# Shaping an antibody interface with a cupin domain

The starting design is an antibody Fv modelled against a cupin domain-containing protein from Chloroflexota. All structures and binding effects described here are computed, not measured.

Target: MTPILYPNWKEKVVFSAAGPQPQTLVETDKFKAVLVGLEAGQKIPQHPAPIAVYHFLEGTGWMIVNGERFAVAPGVTVVAPHGAKRGVEAETRIAFLGVHGSSGQ

Starting design: VH: EVQLQESGPGLVKPSETLSLTCTVSGFSVSSNSVSWVRQPPGKGLEWLGVMFSDDDPYYNSVFKSRLTISKDNSKNQVSLKLSSVTAADTAVYYCARLALLDGKEIYWGQGTLVTVSS VL: DIVLTQSPDSLAVSLGERATINCRASESVLVGRFDALHWFQQKPGQPPKLLIYRASNRASGIPDRFSGSGSRTDFTLTISSLQAEDVAVYYCHQPLKPKQTFGGGTKVEIK

Predicted starting complex, target first:
Amino acid sequence: MTPILYPNWKEKVVFSAAGPQPQTLVETDKFKAVLVGLEAGQKIPQHPAPIAVYHFLEGTGWMIVNGERFAVAPGVTVVAPHGAKRGVEAETRIAFLGVHGSSGQ
Amino acid sequence: EVQLQESGPGLVKPSETLSLTCTVSGFSVSSNSVSWVRQPPGKGLEWLGVMFSDDDPYYNSVFKSRLTISKDNSKNQVSLKLSSVTAADTAVYYCARLALLDGKEIYWGQGTLVTVSS
Amino acid sequence: DIVLTQSPDSLAVSLGERATINCRASESVLVGRFDALHWFQQKPGQPPKLLIYRASNRASGIPDRFSGSGSRTDFTLTISSLQAEDVAVYYCHQPLKPKQTFGGGTKVEIK
């Protein structure tokens, strides 16, 4: 794999009236990295997933992990354990970087 | 234009249930949270609970055993029920949108006085 | 639960003089780079009105004599030159936790 440069996340992220549209930065057999945009009022319903790190780049709202609500804003990092249900609720337009482990990890 | 308007009976007898409705225009309760706050006469603001956009309410533990917050997304309404009321529940009741960080998303209703009296 | 403690409970200030109101949070209200702490003004018979959001940002239509400062746990609302219409009760508020709490209020009067 050659190095990949994304010089500006704002040029890669997608916001859509139809809902969140994750944009894959890289996917390997070990992990997947995505940029996700939500318009204000959009949600990612709670769902189980592998261990993940979520870093918020723009906007404010809530991240829910196993029913516990965490306030999010630019600079916030949330770590969701393997198998935890996680979701996002956008108060304003939100952009975040998500890095997920592979299935079963 | 954003408006929140509280409605319901202004007089409730002790031991009965206080029931209020917040009718919202200018934003959708299916996408935004709405909180209930009350103020007893001459006292400060007392937060009761919130209805989040995912239809999941969160209650102040002091009131949790007597308090129900519900919503009707099709009517854009959020409702409050407080059971087994006493004179201590006499207050002005507000519904409000109390955004986390966005000052443009902070709005209060006008409030409605509910008196608990025999 | 985040407890907000306001001081003083009441304050009498001469017209044109400075009024200073403090709010202390029992734990940090910081989320990312922002403080989730807001200030409201309430006059008798009226709902609360937003003055300051995120500790230091004036809401639309609020005169520049109102300013907010502080970070994390210690916050101040300042009225640089008190006017007659500023007689009210002032509340700090944090929505950071799902249980969204208010300070006990500070009543400001003309001396």
């Amino acid at each position: 794999m050659t190095p990949i440069l994304y010089p500006n996340w704002k040029e890669k992220v997608v916001f859509s009236a139809a809902g969140p549209q994750p944009q894959t930065l890289v996917e390997t057999d070990k992990f997947k990295a995505v940029l996700v945009g939500l318009e204000a009022g959009q949600k990612i319903p709670q769902h189980p997933a592998p261990i993940a790190v979520y870093h918020f780049l723009e906007g404010t709202g809530w991240m829910i992990v196993n029913g516990e609500r965490f306030a999010v804003a630019p600079g916030v990092t949330v770590v969701a354990p393997h198998g935890a249900k996680r979701g996002v609720e956008a108060e304003t337009r939100i952009a975040f970087l998500g890095v997920h482990g592979s299935s079963g990890q | 234009e954003v408006q929140l308007q509280e409605s319901g009976p202004g007089l409730v007898k002790p031991s009965e249930t206080l029931s209020l409705t917040c009718t919202v225009s200018g934003f959708s309760v299916s996408s935004n949270s709405v909180s209930w706050v009350r103020q007893p006469p001459g006292k400060g603001l007392e937060w009761l609970g919130v209805m989040f956009s995912d239809d999941d309410p969160y209650y102040n533990s002091v009131f949790k055993s007597r308090l129900t917050i519900s919503k009707d997304n099709s009517k854009n309404q959020v409702s409050l029920k407080l059971s087994s009321v006493t004179a201590a529940d006499t207050a002005v009741y507000y519904c409000a949108r109390l955004a986390l960080l966005d000052g443009k998303e902070i709005y209060w209703g006008q409030g409605t006085l509910v008196t608990v009296s025999s | 639960d985040i407890v907000l403690t306001q001081s003083p409970d009441s304050l009498a200030v001469s017209l044109g003089e400075r009024a200073t109101i403090n709010c202390r949070a029992s734990e940090s209200v910081l989320v990312g780079r922002f403080d989730a702490l807001h200030w409201f003004q309430q006059k008798p018979g009226q709902p609360p009105k937003l003055l300051i959001y995120r500790a230091s940002n004036r809401a639309s239509g609020i005169p520049d004599r109102f300013s907010g400062s502080g970070s994390r746990t210690d916050f101040t609302l300042t009225i640089s030159s008190l006017q007659a219409e500023d007689v009210a009760v002032y509340y700090c508020h944090q929505p950071l936790k799902p249980k969204q709490t208010f300070g006990g209020g500070t009543k400001v009067e003309i001396k």

Antibody residues are marked heavy or light and numbered sequentially along each chain; unmarked residues belong to the target.

In CDR-H1, heavy S30 makes a backbone hydrogen bond with K43, and heavy S31 rests against G41. In CDR-H2, heavy F52 lies against W62 and R69, while heavy D54 forms a salt bridge with R69 close to the like-charged E89. In CDR-H3, heavy L100 meets A71 and makes a backbone hydrogen bond with E91, and heavy L101 touches T60. Light V31 covers A71 and V72, light F34 meets P74, and light P98 leans on R69.

Each step makes swaps in the best design so far, called the baseline.

## Around W62 and the A71–V76 stretch

What happens when two small residues grow, in heavy A99V + light G32L? Predicted affinity is far lower. In the baseline, heavy A99 grazes E91 and light G32 skims P74, G75 and V76. The variant cannot be placed reliably, so its contacts are unknown. Crowding or a changed loop shape is plausible at either position.

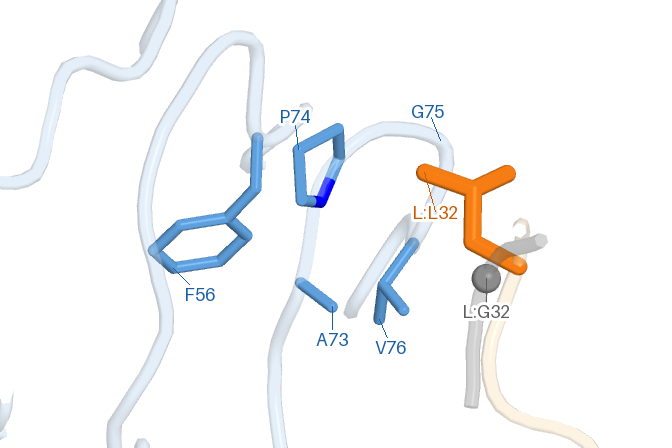
Light G32L, laid onto the baseline pose near target P74, G75 and V76, with the old side chain gray, the new one orange and target residues blue. The close-ups each come from a single predicted structure, whose polar contacts are dashed; a bond that most other predictions lack is treated as absent in the text.

How do existing contacts respond to heavy F52W + light V31M? The pair is strongly disfavored by the calculation, and no dependable pose emerges. Heavy F52 normally sits against W62 and R69, and light V31 against A71 and V72. Both swaps stay hydrophobic, which suggests a problem of size or shape.

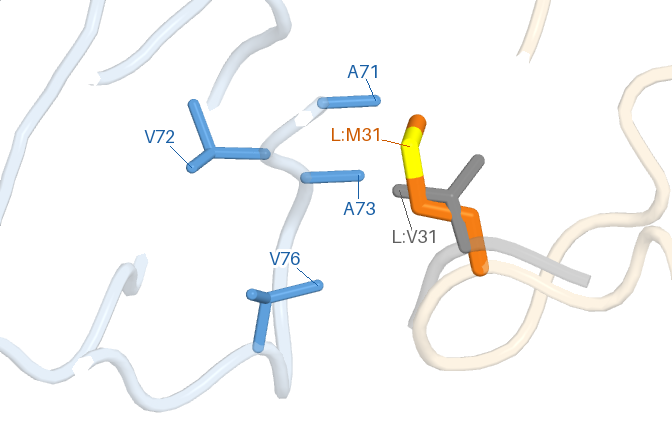
Light V31M beside target A71, V72, A73 and V76.

## The heavy loops and neighboring CDR-L3

What does heavy S31T + heavy D54Y do? It is predicted to bind worse. The threonine shifts contact from G41 to A40. The tyrosine gives up the R69 salt bridge, lies against K43 and hydrogen-bonds to E89. Heavy D56 takes over the bridge, though near E89's negative charge, and heavy S30 loses its bond with K43. The new contacts apparently do not repay these costs.

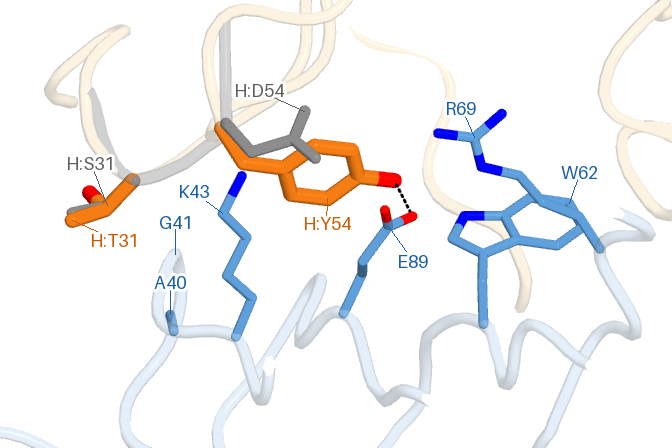
Heavy S31T + heavy D54Y near target A40, G41, K43, R69 and E89, with the old binder laid onto the new pose.

And two rings in place of two acids, heavy D54F + heavy D102Y? Predicted affinity is about the same, so the baseline stays. The phenylalanine contacts K43 and E89, while heavy D56 again pairs with R69. The tyrosine settles against T60 and T92, where the aspartate only brushed E91 and T92. The heavy D54 salt bridge thus seems replaceable in this setting.

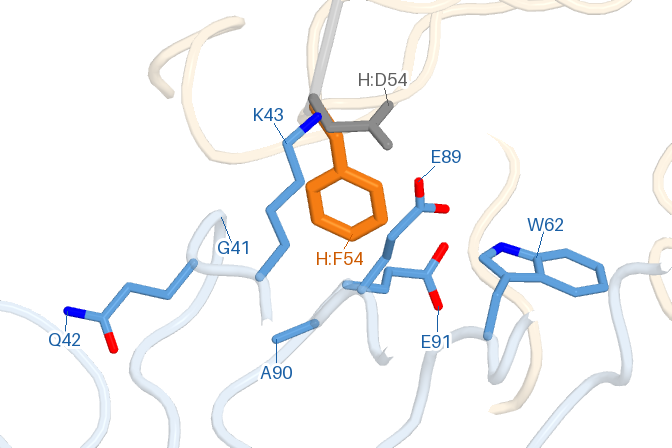
Heavy D54F near target K43 and E89, with the old binder laid onto the new pose.

How does heavy D56Y + light K97E fare? The calculation strongly disfavors it and finds no trustworthy placement. In the baseline, heavy D56 only just reaches R69, and light K97 only just reaches W62. Such faint contacts do not explain so large an effect.

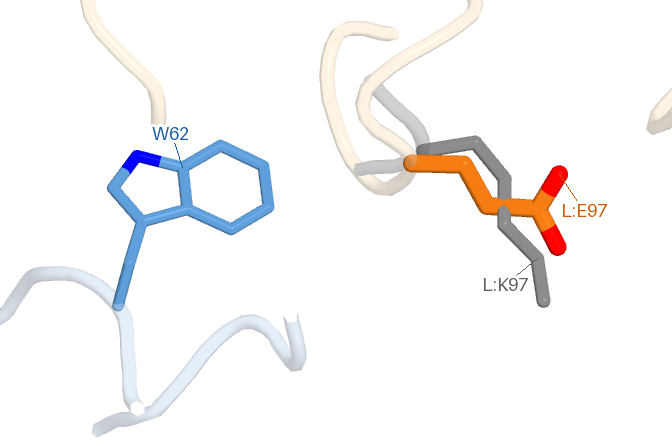
Light K97E beside target W62.

What if CDR-H3 turns more polar, with heavy L100D + heavy L101S? The variant is predicted to bind far worse, and its pose is uncertain. The leucines cover A71 and T60, and shorter polar side chains would offer less nonpolar surface there. An aspartate may also be repelled by nearby E91.

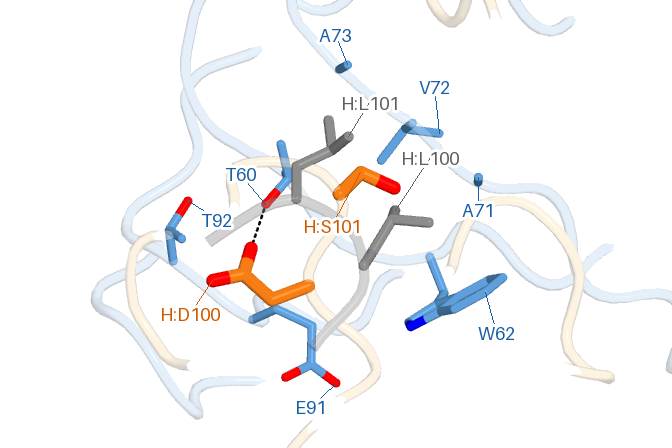
Heavy L100D + heavy L101S among target T60, W62, A71 and E91.

What comes of heavy S31Y + light P95F? Predicted affinity is much lower, again without a reliable pose. Heavy S31 lies against G41, where a large ring may not fit. Light P95 has only a glancing contact with W62, but its rigid ring may help shape CDR-L3. Either swap could be responsible.

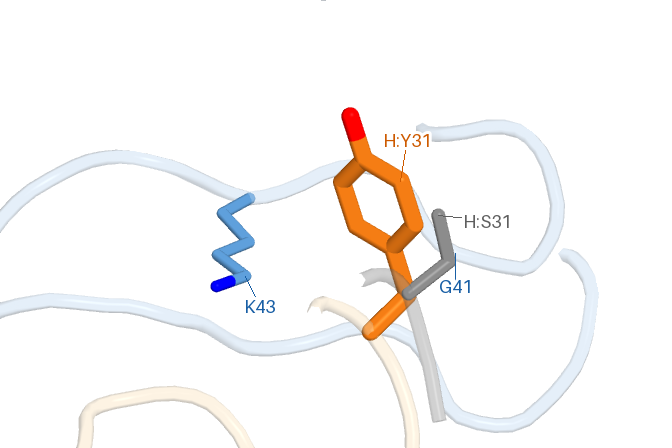
Heavy S31Y beside target G41 and K43.

What follows from heavy D102P + light K99L? This pair is predicted to bind better and becomes the baseline. Heavy D102 had only brushed E91 and T92, and neither new residue holds a steady target contact. The gains appear elsewhere: heavy D56 forms a salt bridge with R69, heavy Y58 lies against that arginine, and heavy L100 reaches W62. Proline may stiffen the loop, or losing an acid near E91 may ease repulsion, but the two swaps cannot be separated.

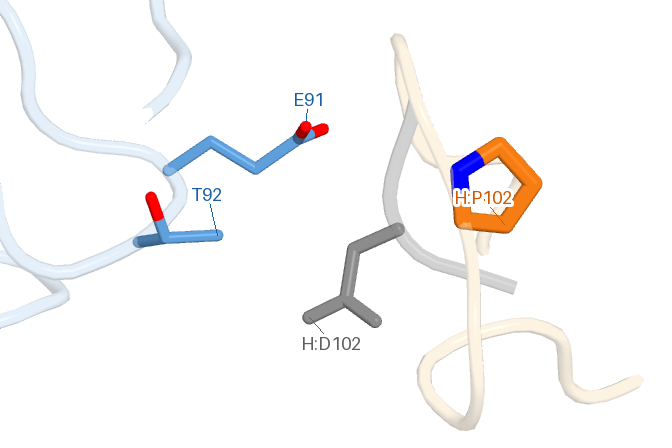
Heavy D102P near target E91 and T92.

## The P74 loop and the R69 patch

What is the effect of light F34V + light P95M? Predicted affinity is lower than for the new baseline. The valine touches A73 instead of P74. The methionine engages W62 more fully than proline did, but heavy L100 loses its contact there, perhaps through competition for that surface. A new backbone hydrogen bond between light R33 and P74 does not rescue the pair.

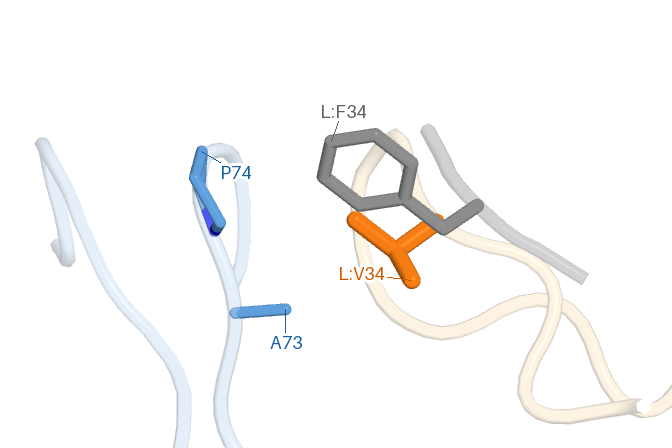
Light F34V beside target A73 and P74.

How does the interface take two amides, heavy D54N + heavy L100N? The step is disfavored by the calculation. Heavy N54 hydrogen-bonds to R69 and E89, but both salt bridges to R69 disappear. Heavy N100 merely grazes E91, whereas leucine made a backbone hydrogen bond there and covered G61, W62 and A71. Heavy L101 picks up A71, yet the lost charge pairing, the lost packing or both probably weigh more.

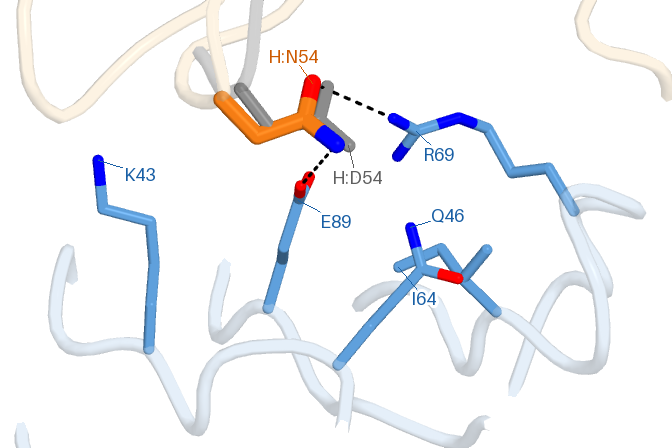
Heavy D54N near target K43, R69 and E89.

What about heavy E105S + light R33Y? Predicted affinity is higher, and both swaps join the baseline. Light R33 hardly reached P74, whereas the tyrosine lies against P74 and G75. A flat aromatic ring suits a proline ring and the exposed backbone of glycine, so this is a plausible source of the gain. Heavy position 105 has no lasting target contact before or after, although removing its charge could contribute.

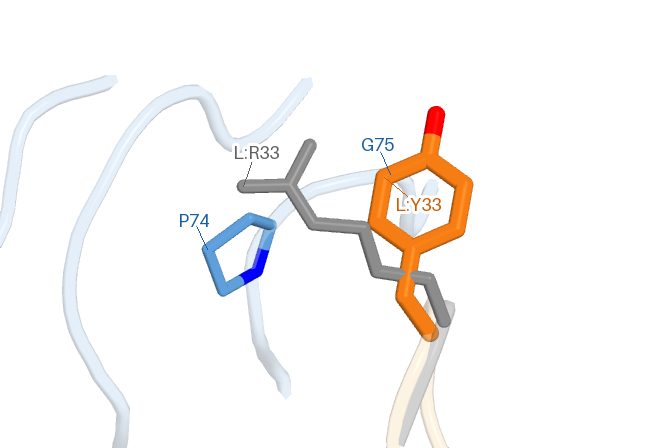
Light R33Y beside target P74 and G75.

Where does heavy S31P + heavy Y58F lead? The design is predicted to bind worse. Proline keeps the G41 contact, but neighboring heavy S30 loses its hydrogen bond with K43. Lacking the tyrosine hydroxyl, heavy F58 no longer stays against R69, and heavy D54 loses its salt bridge and its packing against E89. Two modest changes appear to unsettle a wider network.

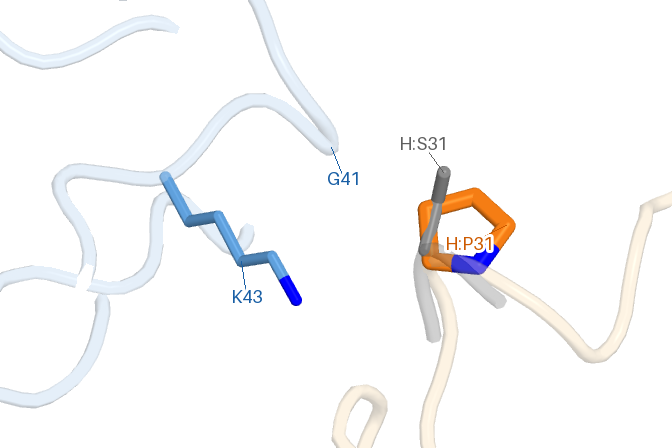
Heavy S31P beside target G41 and K43.

## From T60 and E91 across to CDR-L1 and CDR-H2

What happens with smaller nonpolar side chains, heavy L101A + light F34L? Predicted affinity is essentially unchanged, and the baseline is kept. Alanine preserves both the T60 contact and the backbone hydrogen bond with E91, suggesting that a full leucine is unnecessary there. Light L34 moves from P74 to A73, as valine did earlier, so that shift need not be costly in itself.

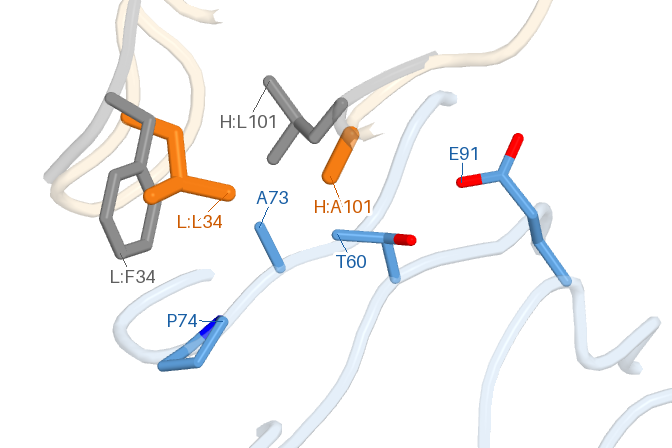
Heavy L101A + light F34L with target T60, A73, P74 and E91.

How does heavy L101D + light P98W compare? It is strongly disfavored by the calculation. Aspartate keeps the same contacts as leucine and alanine but brings a negative charge near E91. Tryptophan retains R69 while losing the W62 contact that light P98 makes in this baseline, and light F34 slides from P74 to T60 and A73. Repulsion, excess bulk or both may be at work.

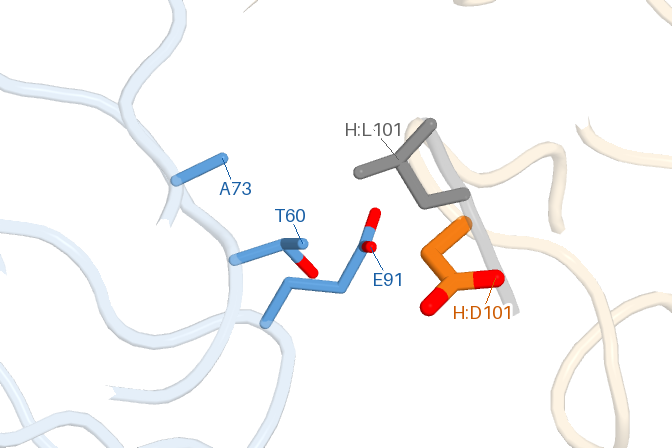
Heavy L101D near target T60, A73 and E91.

What results from heavy A99V + light V31E? The variant is predicted to bind much worse and has no dependable pose. Light V31 now covers A71, V72 and A73, a nonpolar patch that offers a carboxylate little in return for shedding water. However, heavy A99V, near E91, also appeared in the first step with the same result, so the glutamate cannot be singled out.

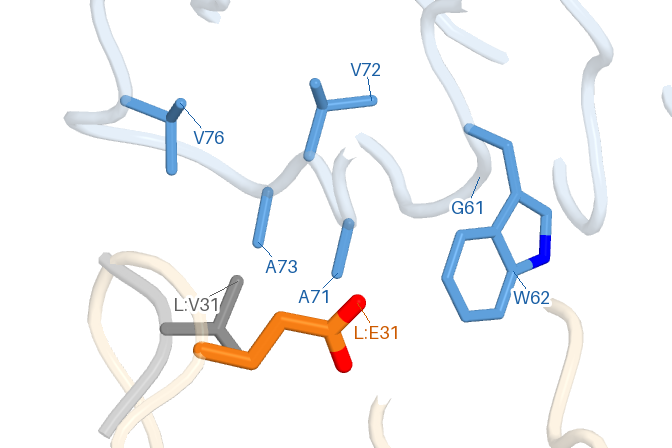
Light V31E, laid onto the baseline pose near target A71, V72 and A73.

What do longer polar side chains bring in heavy D54Q + light G32R? Predicted affinity is far lower. Glutamine trades the R69 salt bridge for contact with K43 and hydrogen bonds to the backbone of I44 and Q46. Arginine bonds to the P74 backbone and rests on G75, which glycine only skimmed. Meanwhile light V31 loses A71 and V72, and light Y33 loses G75. The added hydrogen bonds seem to come at the expense of more valuable packing.

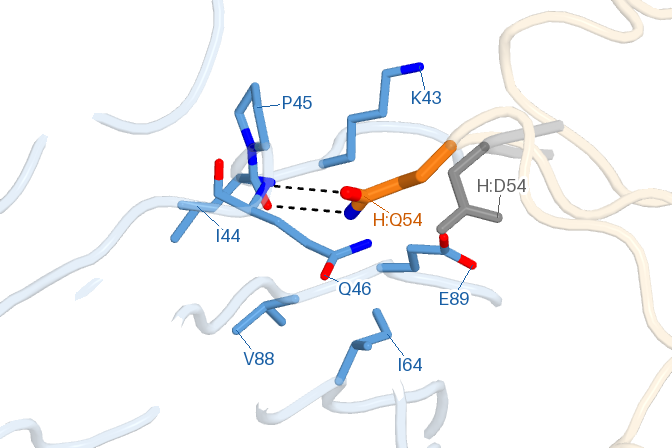
Heavy D54Q among target K43, I44, Q46 and E89.

What is the outcome of heavy F52Y + heavy P102V? The pair is predicted to bind far worse. Both positions keep their partners, W62 and R69 for the ring and E91 for the valine. Elsewhere, heavy D56 loses its salt bridge with R69 and light P98 leaves W62. An added hydroxyl or a looser CDR-H3 could cause this, though the contacts only partly explain the size of the drop.

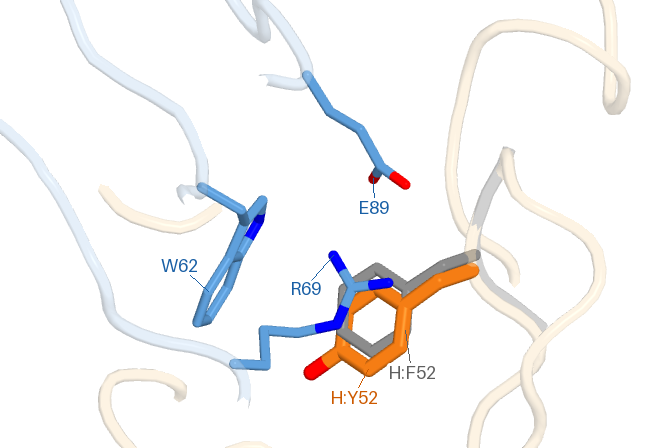
Heavy F52Y beside target W62, R69 and E89.

## The whole interface

The best design carries heavy D102P + heavy E105S + light R33Y + light K99L. It is predicted to bind far better than the start, and its interface is modelled with confidence.

Final design: VH: EVQLQESGPGLVKPSETLSLTCTVSGFSVSSNSVSWVRQPPGKGLEWLGVMFSDDDPYYNSVFKSRLTISKDNSKNQVSLKLSSVTAADTAVYYCARLALLPGKSIYWGQGTLVTVSS VL: DIVLTQSPDSLAVSLGERATINCRASESVLVGYFDALHWFQQKPGQPPKLLIYRASNRASGIPDRFSGSGSRTDFTLTISSLQAEDVAVYYCHQPLKPLQTFGGGTKVEIK

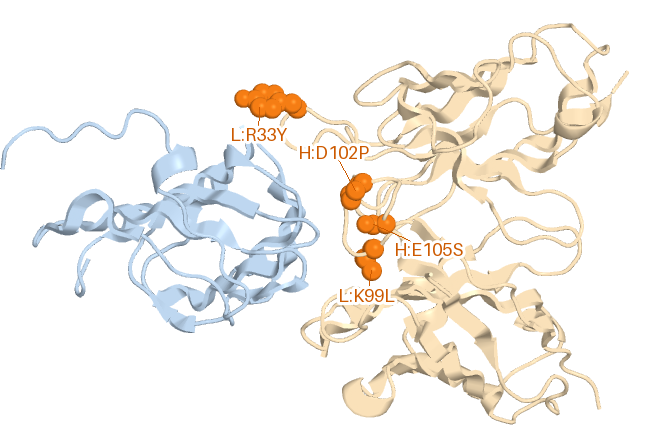
The final complex, with the target pale blue, the binder pale orange and the side chains that differ from the start as orange spheres.

The predictions favor a binder that surrounds W62 and R69 with rings and complementary charge. Heavy F52 and light P98 touch both, heavy Y58 flanks R69, and heavy D54 and heavy D56 supply salt bridges, although the one from heavy D54 may be replaceable. Nonpolar side chains suit heavy L100, against W62 and A71, and light V31, along A71 to A73. P74 and G75 appear to welcome an aromatic residue at light position 33.

Near T60 and E91, the calculations favor an uncharged CDR-H3 tip that keeps its backbone hydrogen bonds, with leucine or alanine at heavy position 101 and proline at heavy position 102. They lean toward small residues at heavy S31, heavy A99 and light G32.

The predictions argue against adding bulk at those small positions, placing acids near E91 or the nonpolar patch, and gaining hydrogen bonds by giving up packing. Because every swap is tested with a partner, these preferences for single positions remain inferences.